Biochemist: The target is a ferric uptake regulator family protein from Rheinheimera: MTKNRKQVMALLQTKNTAMSAYEVIAAMQQEYDVNLHPMAAYRALDFLLQMHCVLHLRTINKFLYIDGQQHCFWQVFICDNCRQIEKYPLPATIARPMLQHTGSAFQTKDLHIELHGLCKNCCDVPHT

The starting antibody Fv is: VH: QVQLQESGPGLVKPSETLSLTCTVSGSSISSDFWHWVRQPPGKGLEGLGVIFGYGGANYNSALMSRVTISKDNSKSQVSLKMSSLTAADTAVYYCARLPSDDEESVWGQGTTVTVSS VL: DIQMTQSPSSLSASLGDRVTISCSASQGINDFLNWYQQKPDGTVKLLIYYADDLESGVPSRFSGSGSGTDYTLTISSLQPEDIATYYCQQDNRFPFTFGGGTKLEIK

Backbone model:
């Protein structure tokens, strides 16, 4: 176990915003004076994904801290204009039926929903 | 000086739920990884799961439907629950702080759990 | 899951002998390999982490080596207190898995 894994997690928790692997690398240099190689950054992020401490927001290719002990499933709202993120627990009454498959060869371990739109500030700008 | 002490019932009945507590003294638990490991009589060590002190856990794939690991930062405690016990779950149960390049590894003394009618 | 294979499963050696214990992973583990000692009374302690880093307070006769999938624990001169069972463990990918153990006895 390396301290870089703990530092990346502390960074994601403290920033409490979605970060790309490159943003993590830059922040590790600024906050910890650590020159983290891109492969080491991806390995640390993959480790935290397996710990259920972060989500990989694939629609924007960024990583987001979650409180994995309190909640298993998440919905994440992403503003298409300013990239503001809001995260909410996904109710089990919605998530569990989605995970139940008959005849499927897949065993689903994670579920989250990424919702794209406009946040309140960006929605208040005139549009049609 | 960090010390770990497991506590819980020594004898439990089949089909019941095992609850164990690991009490950590001399350190907070919030920034480290904590491991539950068991050893059936005459057999090797088997990892049950790991919890990160900020939250998040991962479990042995064969046991993940029956095992839950949780923490209480204010009490410096890491807990294990295992449901649907059978005689195969008879073992010595250990808690440990995982090795890291910034923190010393520490193991508890272990607690014996016997699953019997 | 990453399977860890230890050999030998048991070993008898004389005081002062050089002892080697092997551990093989089913896939590369990037040196995330730990070695533990379990004494006959059941107490467990870390000897080596990250393949070759000696834990504080562990005698220098213990050393680790290897890379990729193949790792070795070496005791350079066997002492009476080294009677124990030795386990390797990978912490590269969940779930973290142990080898089957090597029981070391003194002739």

Where do they meet?

Structural biologist: Mainly at the target's basic N-terminal stretch, Met1 to Lys6, and a hydrophobic patch around Met9, Phe47 and Met51. Antibody residues carry VH or VL, numbered sequentially along each chain; all others are the target's. Every structure and binding effect here is computed, not measured. Each mutant is compared with the parent, the best design so far.

Biochemist: What do VH Tyr54→Arg and VH Asp101→Glu do?

Structural biologist: Predicted affinity falls, and the parent stays. VH Tyr54 lies against Met9 and Gln13, while VH Asp101 hydrogen-bonds to the Lys3 backbone. The mutant has no reliable placement, so its contacts offer no explanation.

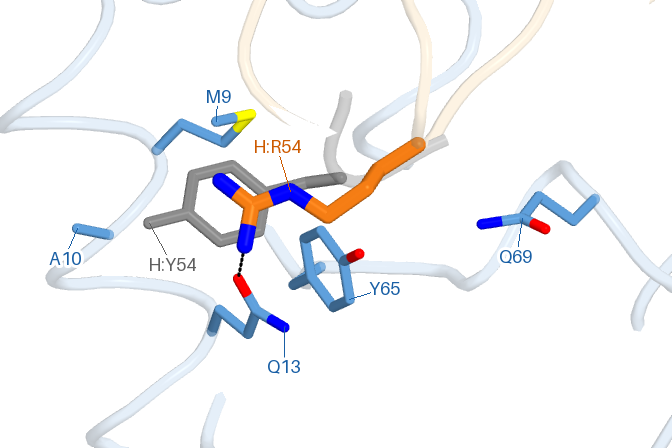
VH Tyr54→Arg near Met9, Ala10 and Gln13, with the old side chain gray, the new one orange and target residues blue. Here and below, any dashes link polar atoms that lie close in one sampled model; the text goes by what most predictions agree on, which may be fewer bonds.

Biochemist: And VH Phe33→Val, VH Asp101→Phe and VL Phe94→Ile?

Structural biologist: Predicted binding is reduced, again without a trustworthy complex. Both original rings cover Phe47 and Met51, which smaller side chains may struggle to reach, and phenylalanine cannot make the aspartate's hydrogen bond. We keep the parent.

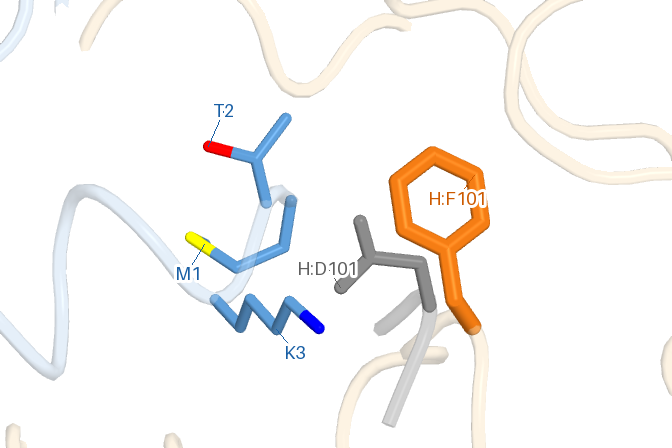
VH Asp101→Phe, laid onto the parent's pose, beside Met1, Thr2 and Lys3.

Biochemist: What about VH Ser31→Asn with VH Tyr54→Arg?

Structural biologist: Predicted affinity rises, making this the parent. VH Arg54 keeps the contacts with Met9 and Gln13, adds Ala10 and hydrogen-bonds to Gln13. Its long chain and polar tip seem to suit this mixed surface. VH Asn31 only grazes Lys6, as serine does.

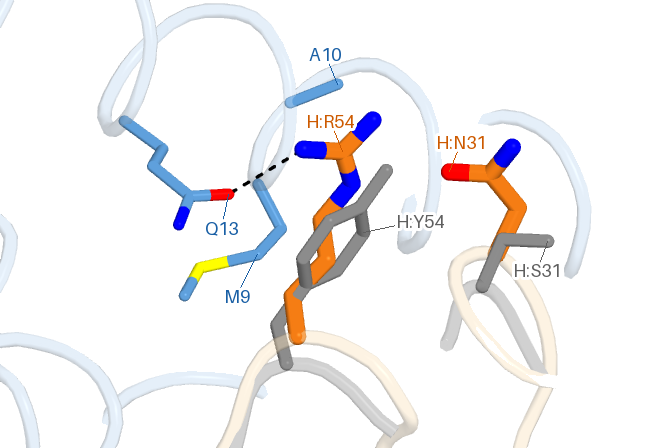
VH Tyr54→Arg and VH Ser31→Asn, with Met9, Ala10 and Gln13.

Biochemist: How do VH Asp32→Glu, VH Phe52→Ala and VL Phe32→Asp fare?

Structural biologist: They improve predicted binding and are carried forward. VH Glu32 retains the salt bridge to Lys6 and now also lies along it. VH Ala52 gives up the ring's contacts with Lys6 and Met9, but VH Phe33 reaches Met9 instead. VL Asp32 trades packing against Met1 and Arg5 for a salt bridge to Arg43. Better charge matching plausibly helps, though no replacement is isolated.

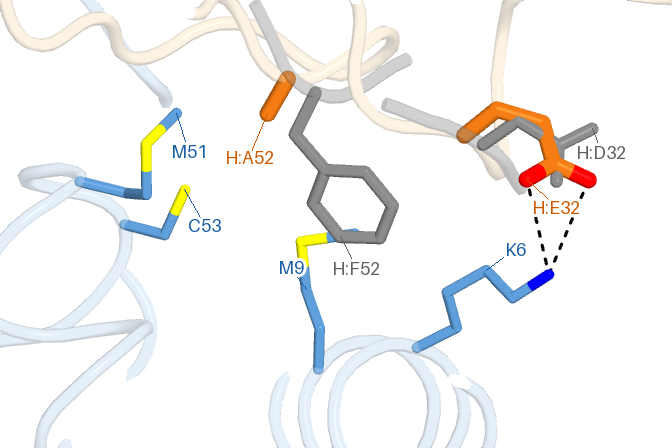
VH Phe52→Ala and VH Asp32→Glu, with Lys6, Met9, Met51 and Cys53.

Biochemist: Take VH Gly55→Thr, VH Asp102→Glu and VL Arg93→Ala.

Structural biologist: Predicted affinity falls, so none is kept. VH Thr55 gains a backbone hydrogen bond with Gly68, but VH Glu102 exchanges the Lys6 salt bridge for a hydrogen bond to Gln7. VL Ala93 drops a marginal contact with Gln50. VH Arg54 also loses Gln13 and VH Phe33 loses Met51, so the losses probably outweigh the gains.

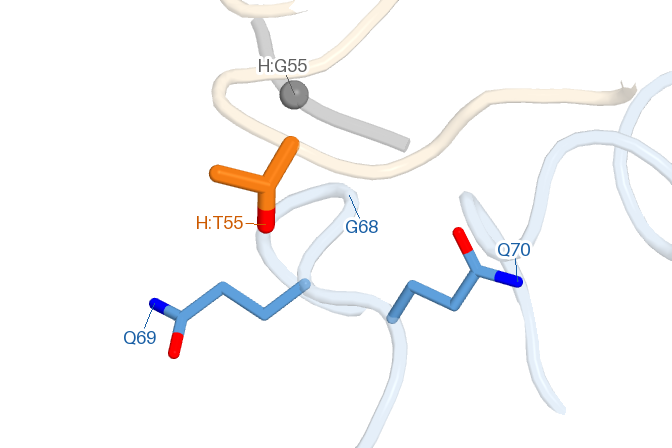
VH Gly55→Thr, with the old binder laid onto the new pose, near Gly68, Gln69 and Gln70.

Biochemist: What happens with VH Ala52→Phe and VH Gly56→Ser?

Structural biologist: The parent stays, because predicted binding is reduced. The restored ring meets Met9 and Cys53, while VH Phe33 loses Met9 and VH Val50 loses Met51. VH Ser56 bonds to the Met51 backbone in place of glycine's bond with Gly68. The added bulk may simply displace existing contacts.

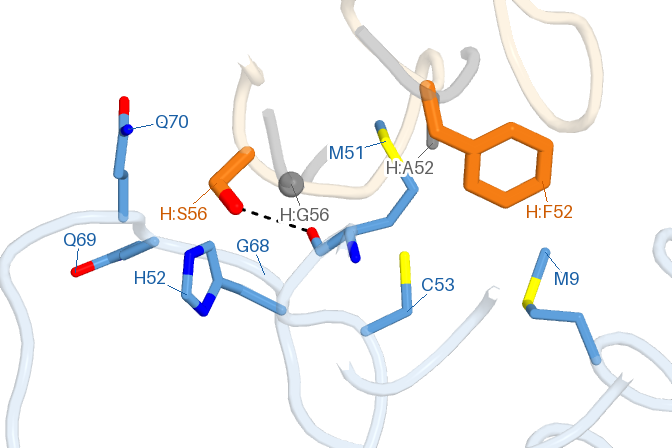
VH Gly56→Ser and VH Ala52→Phe, with Met9, Met51, Cys53 and Gly68.

Biochemist: And VH Phe33→Leu with VL Phe96→Leu?

Structural biologist: Predicted binding is essentially unchanged, and the parent stands. VH Leu33 holds Phe47 and Met51, swapping Lys6 and Met9 for Met1, while VL Leu96 loses Phe47. A sizeable aliphatic side chain apparently can serve at VH 33.

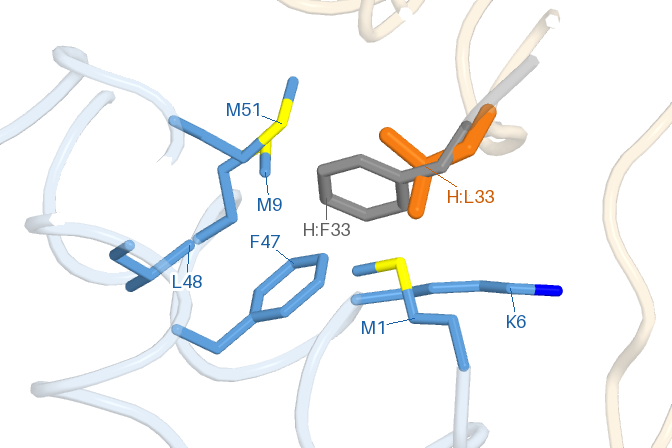
VH Phe33→Leu among Met1, Lys6, Met9, Phe47 and Met51.

Biochemist: What of VH Gly56→His and VL Tyr50→Asn?

Structural biologist: Predicted affinity holds about level, so neither is adopted. VH His56 spreads over His52, Cys53 and Tyr65 and bonds to the Ile66 and Gly68 backbones. VL Asn50 replaces packing on Met1 with hydrogen bonds to its backbone and to Lys3. However, VH Arg54, VH Ala57 and VH Asn58 lose their bonds to Gln13, Met51 and Gln50, respectively, which may cancel the gains.

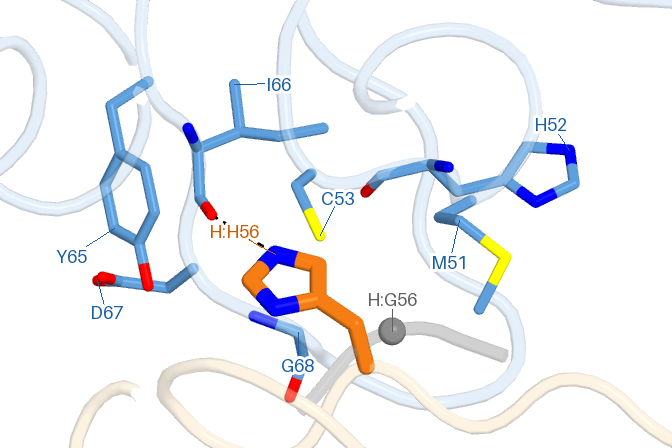
VH Gly56→His beside His52, Cys53, Tyr65, Ile66 and Gly68.

Biochemist: Consider VH Phe33→His, VH Ser100→Gly and VL Phe96→Tyr.

Structural biologist: Predicted affinity falls sharply, no dependable arrangement emerges, and the parent remains. Both phenylalanines touch Phe47, where more polar rings may be unwelcome, and glycine lacks the hydroxyl with which VH Ser100 can bond to Lys6.

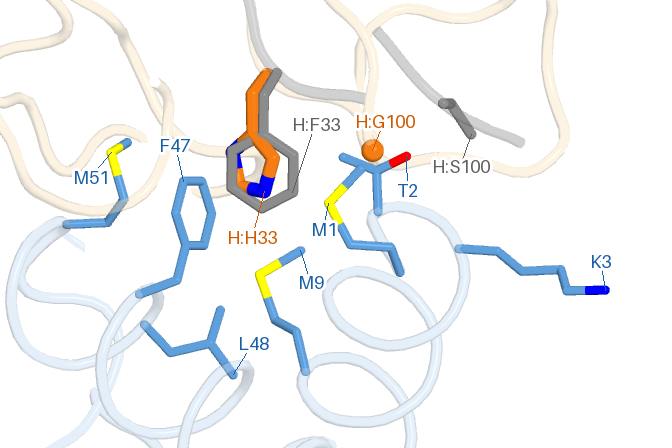
VH Phe33→His and VH Ser100→Gly, laid onto the parent's pose, with Lys3, Met9, Phe47 and Met51.

Biochemist: How about VH Pro99→Arg and VH Asp101→Glu?

Structural biologist: Predicted binding is improved, giving a new parent. VH Glu101 moves from Lys3 to the backbone of Arg5, Lys6 and Gln7, apparently capping the start of that helix, where exposed amides favor a carboxylate. Lys3 now pairs with VL Asp32 and VL Asp91. VH Arg99 loses proline's backbone bond to Thr2 and has no lasting contact. The same glutamate appears in the first mutant, so its surroundings seem to matter.

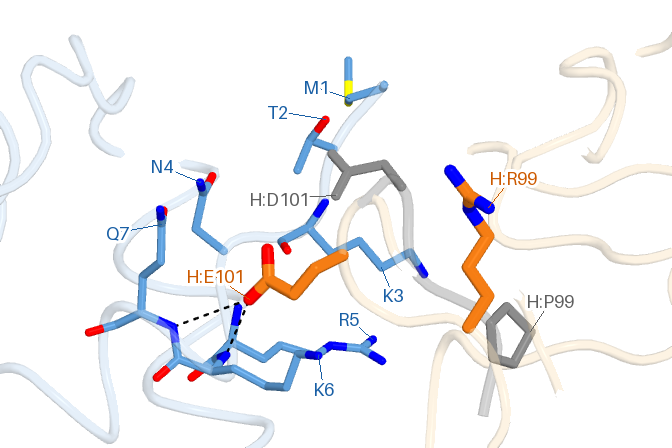
VH Asp101→Glu and VH Pro99→Arg along the stretch from Met1 to Gln7.

Biochemist: And VH Glu104→Pro, VH Ser105→Ala and VL Arg93→Gln?

Structural biologist: Predicted affinity rises, and all three are kept. None of the new residues steadily touches the target, and of the old ones only VL Arg93 brushes Gln50. Elsewhere, VH Phe33 gains Leu48 and VH Glu32 settles against Lys6 again. Any benefit is presumably indirect.

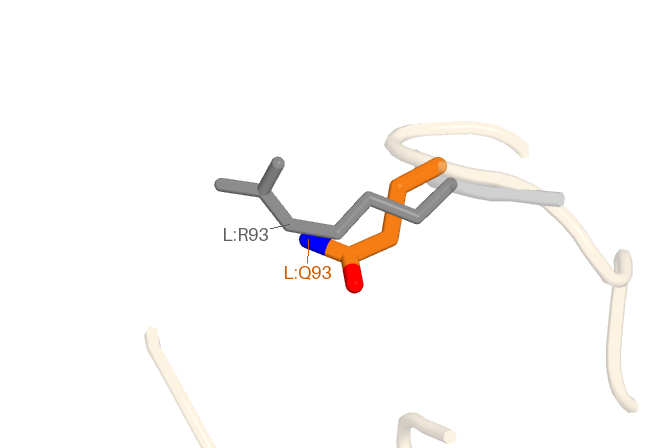
VL Arg93→Gln, with no target residue close enough to be drawn.

Biochemist: What do VH Phe33→His and VH Glu101→Asp give?

Structural biologist: A large drop in predicted affinity, with no credible pose, so the parent is retained. Histidine again puts polarity into the hydrophobic patch, and the shorter aspartate may not reach the helix backbone. Either could be responsible.

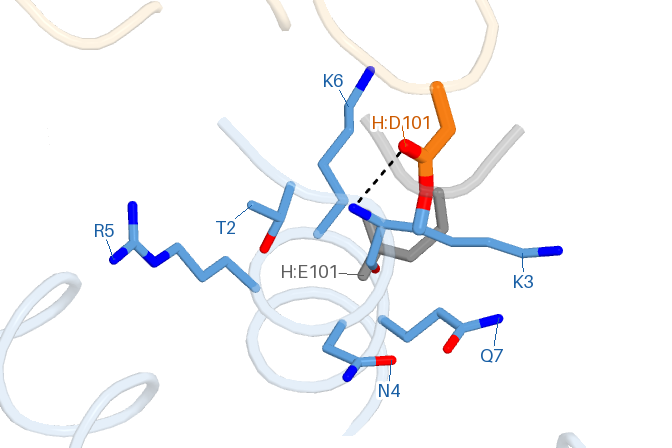
VH Glu101→Asp beside Asn4, Arg5, Lys6 and Gln7.

Biochemist: What about VL Asp32→Glu with VL Asp91→Ile?

Structural biologist: Predicted binding is reduced, and we stay with the parent. VL Glu32 keeps Arg43 but switches from Lys3 to Arg5. VL Ile91 touches Met1 and retains its backbone bond to Arg5, yet forfeits the salt bridges to Lys3 and Arg5. Leaving Lys3 without these partners is a likely cost.

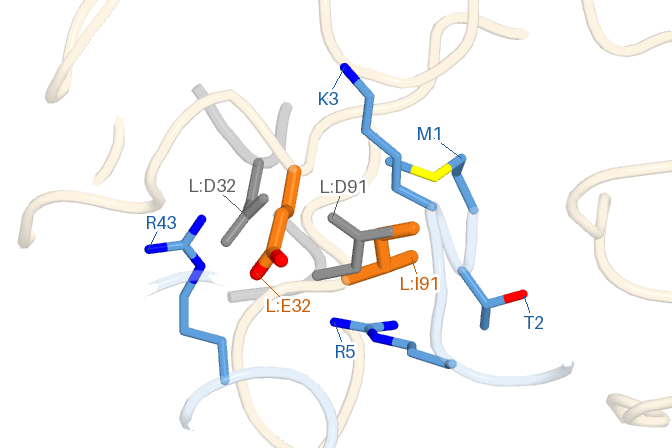
VL Asp91→Ile and VL Asp32→Glu, with Met1, Lys3, Arg5 and Arg43.

Biochemist: And VH Phe33→Val, VL Tyr50→Asn and VL Phe94→Arg?

Structural biologist: Predicted affinity falls steeply, and the complex cannot be placed with confidence. Valine shrinks the side chain spanning the hydrophobic patch, arginine puts charge where a ring covers Phe47 and Met51, and asparagine removes the ring against Met1. Their shares cannot be separated, and the parent stays.

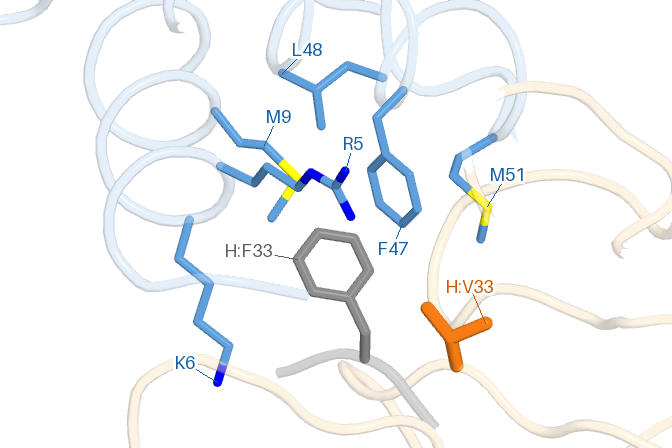
VH Phe33→Val among Lys6, Met9, Phe47, Leu48 and Met51.

Biochemist: Which design comes out best overall?

Structural biologist: The parent that acquires VH Pro104, VH Ala105 and VL Gln93. Its modelled interface is confident, and its predicted binding is far better than at the start: VH: QVQLQESGPGLVKPSETLSLTCTVSGSSISNEFWHWVRQPPGKGLEGLGVIAGRGGANYNSALMSRVTISKDNSKSQVSLKMSSLTAADTAVYYCARLRSEDEPAVWGQGTTVTVSS VL: DIQMTQSPSSLSASLGDRVTISCSASQGINDDLNWYQQKPDGTVKLLIYYADDLESGVPSRFSGSGSGTDYTLTISSLQPEDIATYYCQQDNQFPFTFGGGTKLEIK

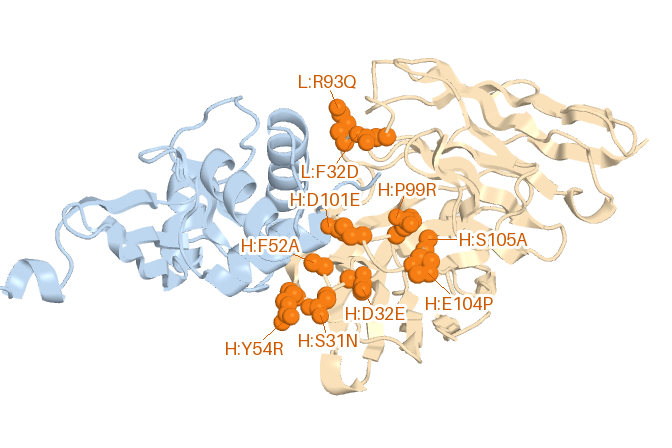
The final complex, target pale blue and binder pale orange, with side chains that differ from the start as orange spheres.

Biochemist: So what does this target want?

Structural biologist: The predictions favor large hydrophobic side chains over Phe47 and Met51, supplied by VH Phe33 and VL Phe94, with VH Ala52 leaving room nearby. They favor carboxylates around the basic residues: VH Glu32 and VH Asp102 for Lys6, and VL Asp32 and VL Asp91 for Lys3, Arg5 and Arg43. In this setting, VH Glu101 suits the helix start and VH Arg54 suits Gln13. They argue against valine or histidine at VH 33, charge at VL 94, and giving up those salt bridges, though each lesson rests on replacements made in combination.